Researcher: The target is an ASCH domain-containing protein from an unclassified Sphingopyxis: MLSFHGLIWVTRGEEKPLAGKWRAKGKKYRTGAYTLAILRGEHPDEPEMAVFDHLTIERIADGAEITLALTAEQIAAAQGPARPEIEHLVYRLRHHGAEVYSGLFSVHPRSSQVEAPRKLGDG

The starting nanobody, numbered sequentially, is: QVQLQESGGGLVQAGGSLRLSCAASGSSGTFLAMGWYRQAPGKQREFVAISHRGQSYYAGSVKGRFTISRDNAKNTVYLQMNSLEPEDTAVYYCNVFLRGRDYWGQGTQVTVSA

Folding the sequences together gives this model.
Amino acid sequence: MLSFHGLIWVTRGEEKPLAGKWRAKGKKYRTGAYTLAILRGEHPDEPEMAVFDHLTIERIADGAEITLALTAEQIAAAQGPARPEIEHLVYRLRHHGAEVYSGLFSVHPRSSQVEAPRKLGDG
Amino acid sequence: QVQLQESGGGLVQAGGSLRLSCAASGSSGTFLAMGWYRQAPGKQREFVAISHRGQSYYAGSVKGRFTISRDNAKNTVYLQMNSLEPEDTAVYYCNVFLRGRDYWGQGTQVTVSA
């Protein structure tokens, strides 16, 4: 499992049409249930703040590309009631309930003029 | 209790360079993320760069001019700032993320004169 964006970067109060993108090599990844959970930390017992199950699967020759879009409301739900202006959380991407990738979920204020904060790789 | 010590700020002419450092103490273990933010007078704190899982991410305004790096053995993150411009003038804050918590430094002033 490879990620083009190992960091999910979102802005409070704004939708993010491409919040995350992952590429999986192997036929097993072309189908199945994908979920993405948001947690406050890396500990296995951390409570899940939000779980998203609307990931899009695009089948490719030897695997799949998986993408996630988030609404402003879904981003707010991931933070919970405190909703600090700058917040780092953890995400876990699962396939059939098994974790296949994890990373940072970063929330930033609307006034931040961050344009292409993520490094776009070749893959 | 994690504590952060920033250094390397100062006054520099446009086109010049500075290297910021931020050492984290009070913790053993590897930080999931270490990064830099900045705040100019009268503005909100904005993202500059973050290092996460061996990958570096930059704000568009600094990409190509700034380089983030880290030394996990020393729990230290660096920001090499080249081709500095007056609009880079700000207080620069170190940020680290460990076990569900964000920690912030006190900030170091960077002033770029024309």
């Amino acid at each position: 499992m490879l990620s083009f964006h190992g960091l999910i970067w979102v802005t409070r109060g704004e939708e993010k049409p491409l919040a995350g993108k992952w590429r999986a090599k192997g036929k097993k990844y072309r189908t199945g249930a994908y979920t993405l959970a948001i947690l406050r930390g890396e500990h296995p017992d951390e409570p899940e703040m939000a779980v998203f199950d609307h990931l899009t699967i695009e089948r490719i020759a030897d695997g799949a590309e998986i993408t996630l879009a988030l609404t402003a409301e879904q981003i707010a739900a991931a933070q919970g009631p405190a909703r600090p202006e700058i917040e780092h959380l953890v995400y876990r991407l699962r396939h059939h309930g098994a974790e296949v990738y994890s990373g940072l979920f970063s929330v930033h204020p609307r006034s931040s003029q961050v344009e292409a904060p993520r490094k776009l790789g070749d893959g | 209790q994690v504590q952060l010590q920033e250094s390397g700020g100062g006054l520099v002419q446009a086109g010049g360079s500075l290297r910021l450092s931020c050492a984290a103490s009070g913790s053993s273990g590897t930080f999931l993320a270490m990064g830099w933010y900045r705040q100019a007078p009268g503005k909100q704190r904005e993202f500059v760069a973050i290092s996460h899982r061996g990958q570096s991410y930059y704000a568009g305004s600094v990409k190509g001019r700034f380089t983030i790096s880290r030394d996990n053995a020393k729990n230290t993150v660096y920001l090499q700032m080249n081709s500095l411009e007056p609009e880079d003038t700000a207080v620069y804050y170190c940020n680290v993320f460990l076990r569900g918590r964000d920690y912030w430094g006190q900030g170091t002033q960077v002033t770029v004169s024309a």

Modeller: Every structure and outcome here is computed, not measured.

Researcher: Binder Leu32 in CDR1 rests on target Leu104, and Ile50 in CDR2 grazes target Leu7 and Leu104. How does p.Leu32Arg with p.Ile50Val alter recognition?

Modeller: Predicted recognition worsens sharply, so the starting design remains the reference. No reliable pose emerges to explain why.

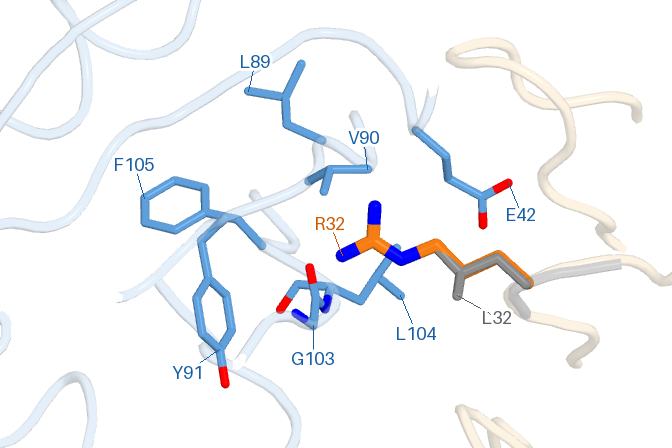
The p.Leu32Arg change overlaid on the earlier pose near target Glu42, Val90 and Leu104 (old side chain gray, new orange, target blue). Only one of the repeated predictions is pictured each time, with dashes for its possible hydrogen bonds; some don't hold up in repeat predictions, and the text doesn't count them.

Researcher: His52 in CDR2 lies against target Gly6, Gly103 and Leu104, hydrogen-bonding to Leu104's backbone. How does p.His52Tyr look for binding?

Modeller: Promising: predicted binding improves, making this the reference. Tyrosine keeps those contacts, perhaps filling the space better, and binder Gln44 gains a hydrogen bond to target Glu85.

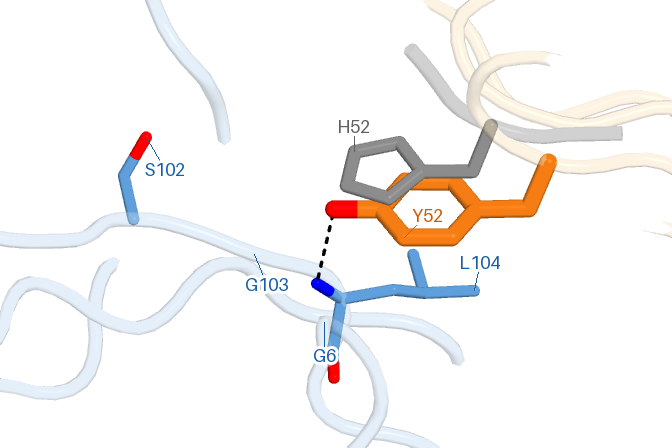
The p.His52Tyr change beside target Gly6, Gly103 and Leu104.

Researcher: Tyr52 covers that patch, while Tyr58 in CDR2 pairs backbones with target Glu115. Gain, loss or no change from p.Tyr52His with p.Tyr58Arg?

Modeller: A predicted loss. Arg58 adds a salt bridge to Glu115, but His52 lacks the bond to target Leu104. Undoing the previous improvement may outweigh the charge pairing.

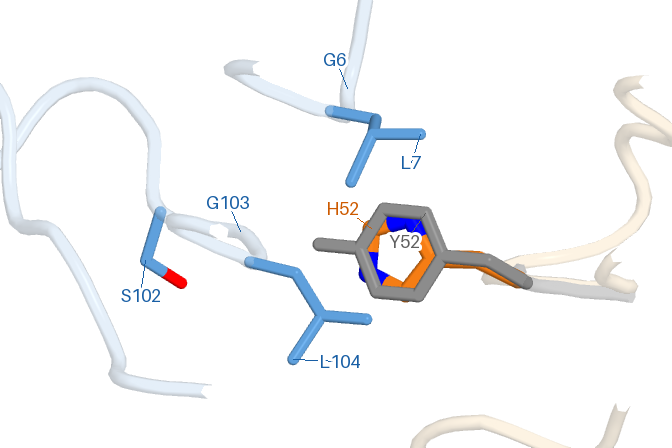
The p.Tyr52His change beside target Gly6, Gly103 and Leu104.

Researcher: Binder Leu32 now touches target Glu42, and Tyr58 still pairs with Glu115. Does p.Leu32Arg with p.Tyr58Trp gain or lose affinity?

Modeller: It loses predicted affinity. Arg32 forms a salt bridge with Glu42 and Trp58 adds packing against Glu115, so the contacts don't explain the decline.

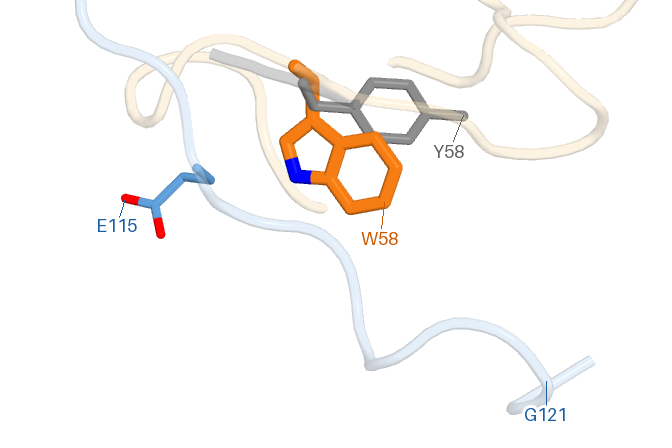
The p.Tyr58Trp change near target Glu115 and Gly121.

Researcher: Starting from those same contacts, is p.Leu32Phe with p.Tyr58Ile a downgrade?

Modeller: No, a predicted upgrade, and the new reference. Phe32 reaches target Val90 and Leu104 as well as Glu42. Ile58 pairs backbones with target Arg118 instead and leans on Leu120. Burying more nonpolar surface probably helps, though neither change can take sole credit.

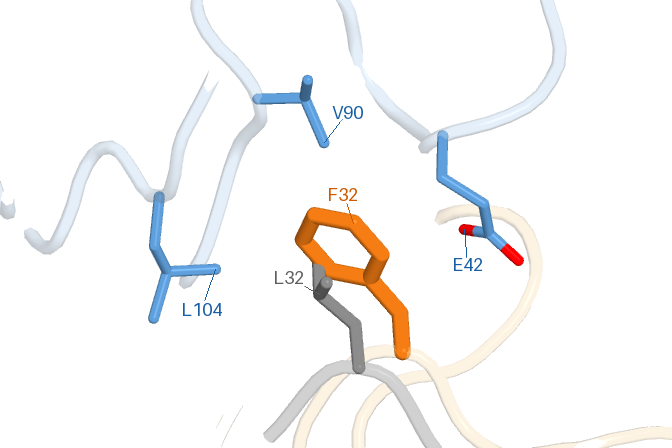
The p.Leu32Phe change among target Glu42, Val90 and Leu104.

Researcher: Tyr57 in CDR2 sits against target Leu7, Arg118 and Lys119. How does p.Tyr57His affect the favourability of binding?

Modeller: It drops steeply in the prediction. His57 touches target Gly6, Leu7, Pro117 and Lys119, while binder Tyr37 loses its hydrogen bond to target His108. The smaller, more polar ring may seat the binder poorly.

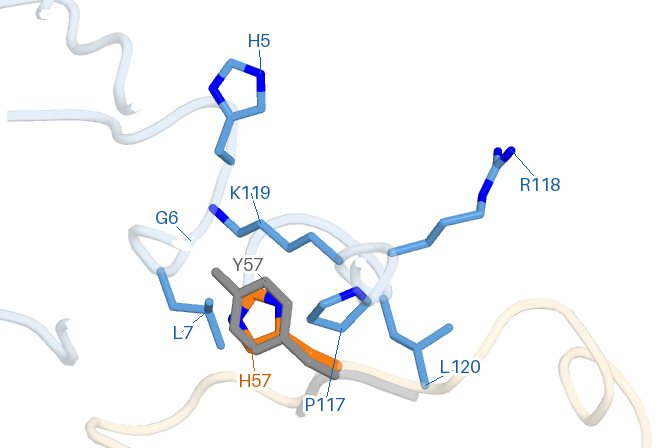
The p.Tyr57His change near target Leu7, Pro117 and Lys119.

Researcher: Binder Tyr52 now hydrogen-bonds to target Gly6 and covers Gly103 and Leu104; Ser56 in CDR2 touches and pairs backbones with target Leu120. How does p.Tyr52Phe with p.Ser56Leu alter recognition?

Modeller: Predicted recognition improves, and both changes enter the reference. Phe52 packs against target Gly6, Leu7, Gly103 and Leu104, while Leu56 keeps serine's contacts. Binder Tyr57 now bonds to Gly6's backbone, and Gln55 to target Tyr101. Removing the hydroxyl may free Gly6 for a new partner, but this mutant doesn't separate the changes.

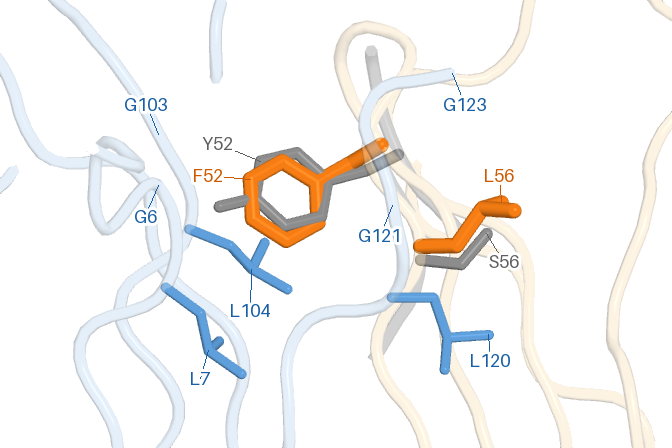
The p.Tyr52Phe and p.Ser56Leu changes with target Gly6, Leu7, Leu104 and Leu120.

Researcher: Phe52 holds that patch, and Gly100 in CDR3 skims target Arg40, Gly41 and Glu42. How does p.Phe52Tyr with p.Gly100Tyr look?

Modeller: Poor; predicted binding deteriorates greatly. Tyr52 leaves Gly6 and Leu7 and bonds to Glu42, Tyr100 only brushes Arg40, and binder Tyr57 loses its Gly6 bond. The hydroxyl may redirect the ring, or replacing glycine may strain CDR3.

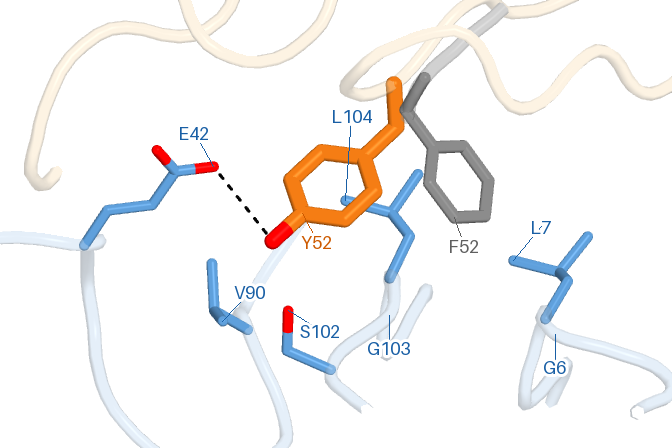
The p.Phe52Tyr change near target Gly6, Glu42 and Leu104.

Researcher: Binder Tyr57 bonds to target Gly6 and contacts Leu7 and Lys119. Gain, loss or no change from p.Tyr57Lys?

Modeller: A large predicted loss, with no dependable pose. A flexible, positive side chain plausibly makes a poor substitute for a ring beside Lys119.

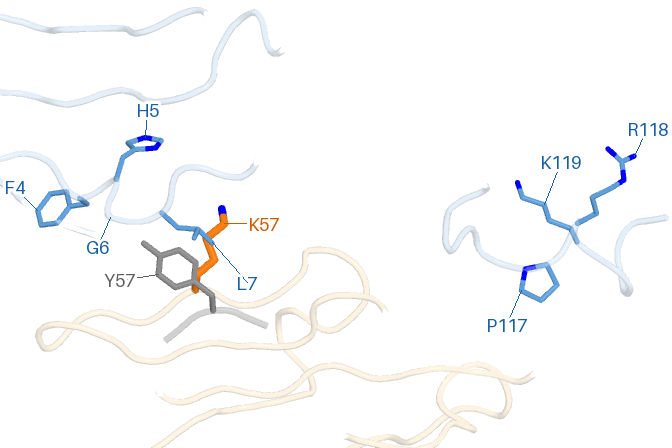
The p.Tyr57Lys change with target Gly6, Leu7 and Lys119.

Researcher: Binder Ile58 pairs with target Arg118 and touches Leu120. Does p.Ile58Val gain or lose affinity?

Modeller: Neither; predicted affinity is about the same, and Ile58 stays. Valine keeps both contacts, suggesting isoleucine's extra carbon is dispensable.

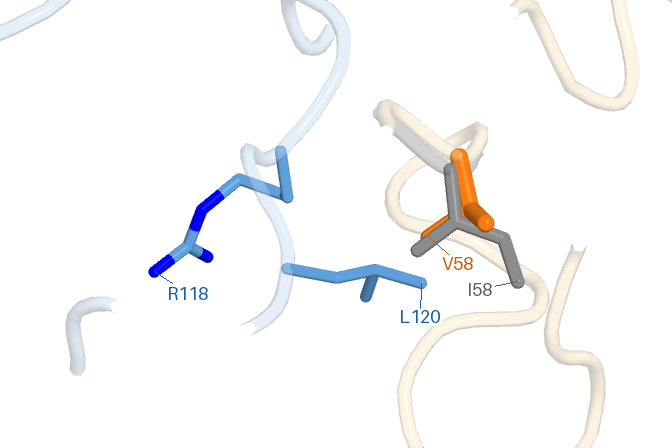
The p.Ile58Val change beside target Arg118 and Leu120.

Researcher: Returning to binder Tyr57, against target Gly6, Leu7 and Lys119, is p.Tyr57Arg a downgrade?

Modeller: Yes, a severe predicted downgrade. The pose shifts, Arg57 merely grazes target Phe4, His5 and Gly6, and binder Tyr37 loses its bond to target His108. The ring seems to help position the whole binder.

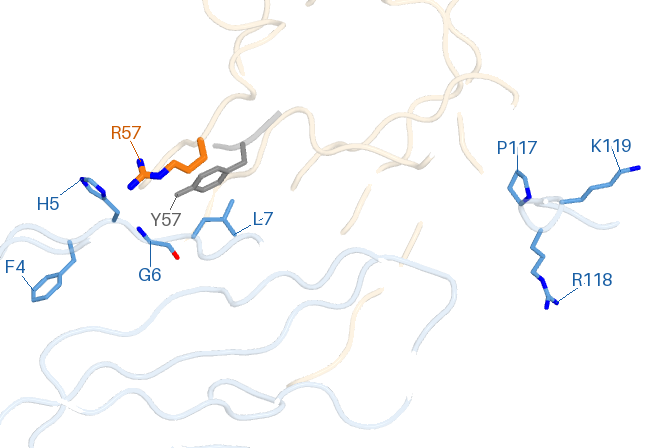
The p.Tyr57Arg change near target Phe4, His5 and Gly6.

Researcher: Gln55 in CDR2 hydrogen-bonds to target Gly6 and Tyr101 and touches Lys119. How does p.Gln55Trp affect the favourability of binding?

Modeller: It goes down in the prediction. Trp55 lies against target Pro117, Arg118 and Lys119 but makes neither hydrogen bond. Extra bulk apparently doesn't compensate.

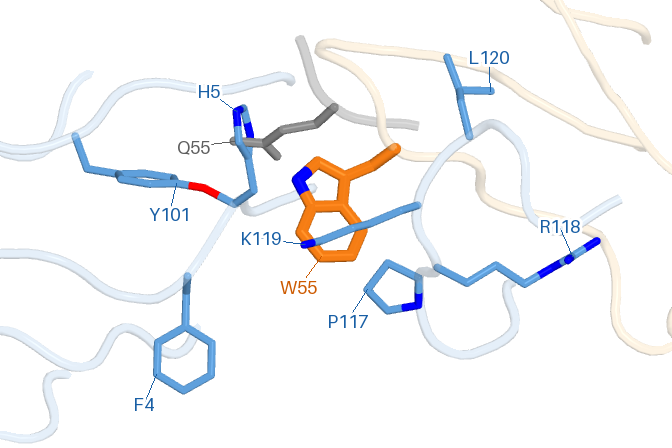
The p.Gln55Trp change near target Tyr101, Pro117, Arg118 and Lys119.

Researcher: Binder Tyr57 offers both a bond to target Gly6 and packing against Leu7 and Lys119. How does p.Tyr57Phe alter recognition?

Modeller: Predicted recognition is essentially unchanged, and Tyr57 stays. Phenylalanine keeps the packing without the bond, so the ring probably matters more than the hydroxyl.

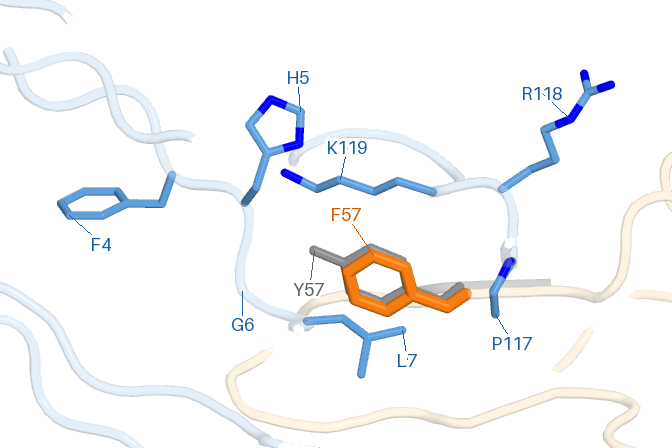
The p.Tyr57Phe change beside target Gly6, Leu7 and Lys119.

Researcher: Binder Leu56 meets target Leu120 through packing and a backbone bond. How does p.Leu56Gly look?

Modeller: Unremarkable, with predicted binding about level; Leu56 stays. The packing goes but the backbone bond survives, suggesting this side chain contributes little.

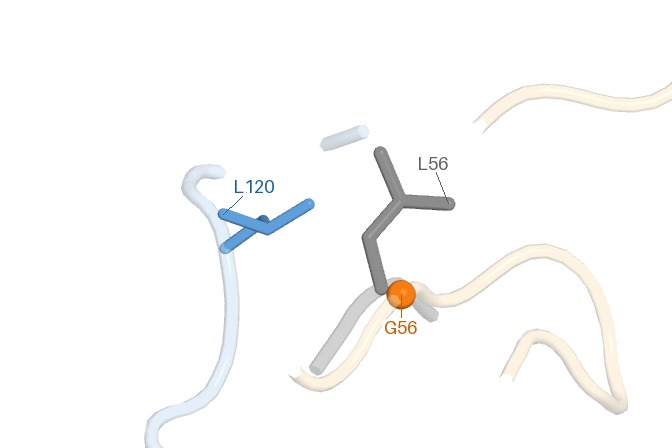
The p.Leu56Gly change beside target Leu120.

Researcher: Thr30 in CDR1 makes no lasting contact with the target. Gain, loss or no change from p.Thr30Ser?

Modeller: No appreciable change is predicted, and the reference stands. Serine likewise makes no consistent contact, which probably explains it.

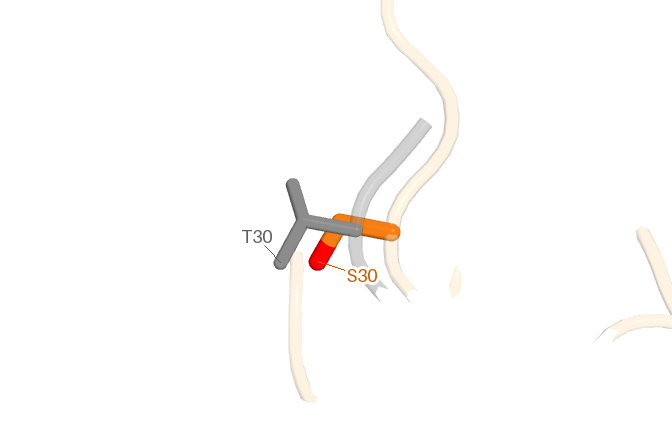
The p.Thr30Ser change, with no target residue close enough to draw.

Researcher: Binder Tyr57 and Ile58 together engage target Gly6, Leu7 and Arg118 through Leu120. Does p.Tyr57Thr with p.Ile58Tyr gain or lose affinity?

Modeller: It loses much of its predicted affinity. The binder shifts, Thr57 retains only Leu7, and Tyr58 disengages. Losing the ring, losing the backbone pairing, or both could be responsible.

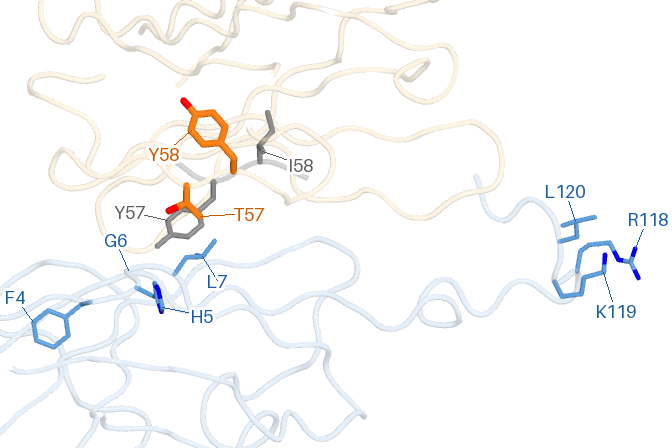
The p.Tyr57Thr and p.Ile58Tyr changes near target Leu7, Arg118 and Leu120.

Researcher: Binder Phe52 covers target Gly6, Leu7, Gly103 and Leu104, while Ile58 holds target Arg118 and Leu120. Is p.Phe52His with p.Ile58Tyr a downgrade?

Modeller: Yes, a large predicted one. His52 bonds to Leu104's backbone but releases Gly6 and Leu7, and Tyr58 only skims target Val114 and Glu115. Both sites appear loosened, so the blame may be shared.

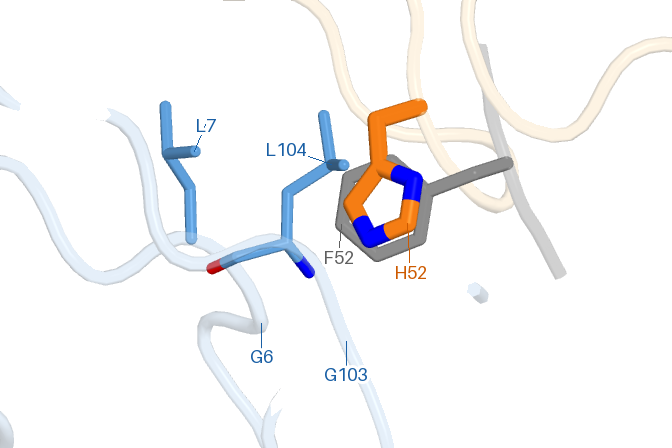
The p.Phe52His change beside target Gly6, Leu7, Gly103 and Leu104.

Researcher: Which design is best overall?

Modeller: The one carrying p.Leu32Phe, p.His52Phe, p.Ser56Leu and p.Tyr58Ile, predicted to bind far better than the start: QVQLQESGGGLVQAGGSLRLSCAASGSSGTFFAMGWYRQAPGKQREFVAISFRGQLYIAGSVKGRFTISRDNAKNTVYLQMNSLEPEDTAVYYCNVFLRGRDYWGQGTQVTVSA

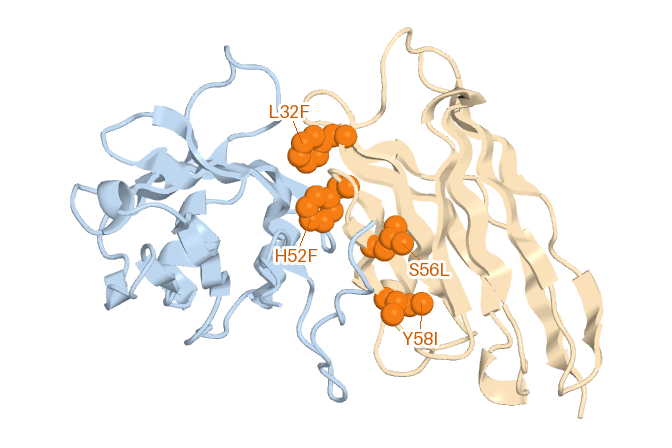
The final complex, with the target pale blue, the binder pale orange and changed side chains as orange spheres.

Researcher: What does this target want from a binder?

Modeller: The predictions favor nonpolar packing supported by backbone pairing. The clearest preference is tyrosine or phenylalanine at binder position 57, against target Leu7 and Lys119. They also favor Phe32 and Phe52 around target Leu104, and isoleucine or valine at 58, though the gains at those positions came in paired changes. Positions 56 and 58 pair backbones with target Leu120 and Arg118, with glycine sufficient at 56, while polar Gln55 supplies hydrogen bonds.

Binder framework residues Tyr37, Arg45, Phe47 and Trp104, with Phe97 and Asp102 in CDR3, cover target Trp9, Ile86, His88, Val90 and His108, although alternatives there are untested.

The predictions argue against histidine or positive side chains at 57 and tryptophan at 55. Less certainly, they disfavor arginine at 32 and arginine or large rings at 58: an added salt bridge does not guarantee better predicted binding.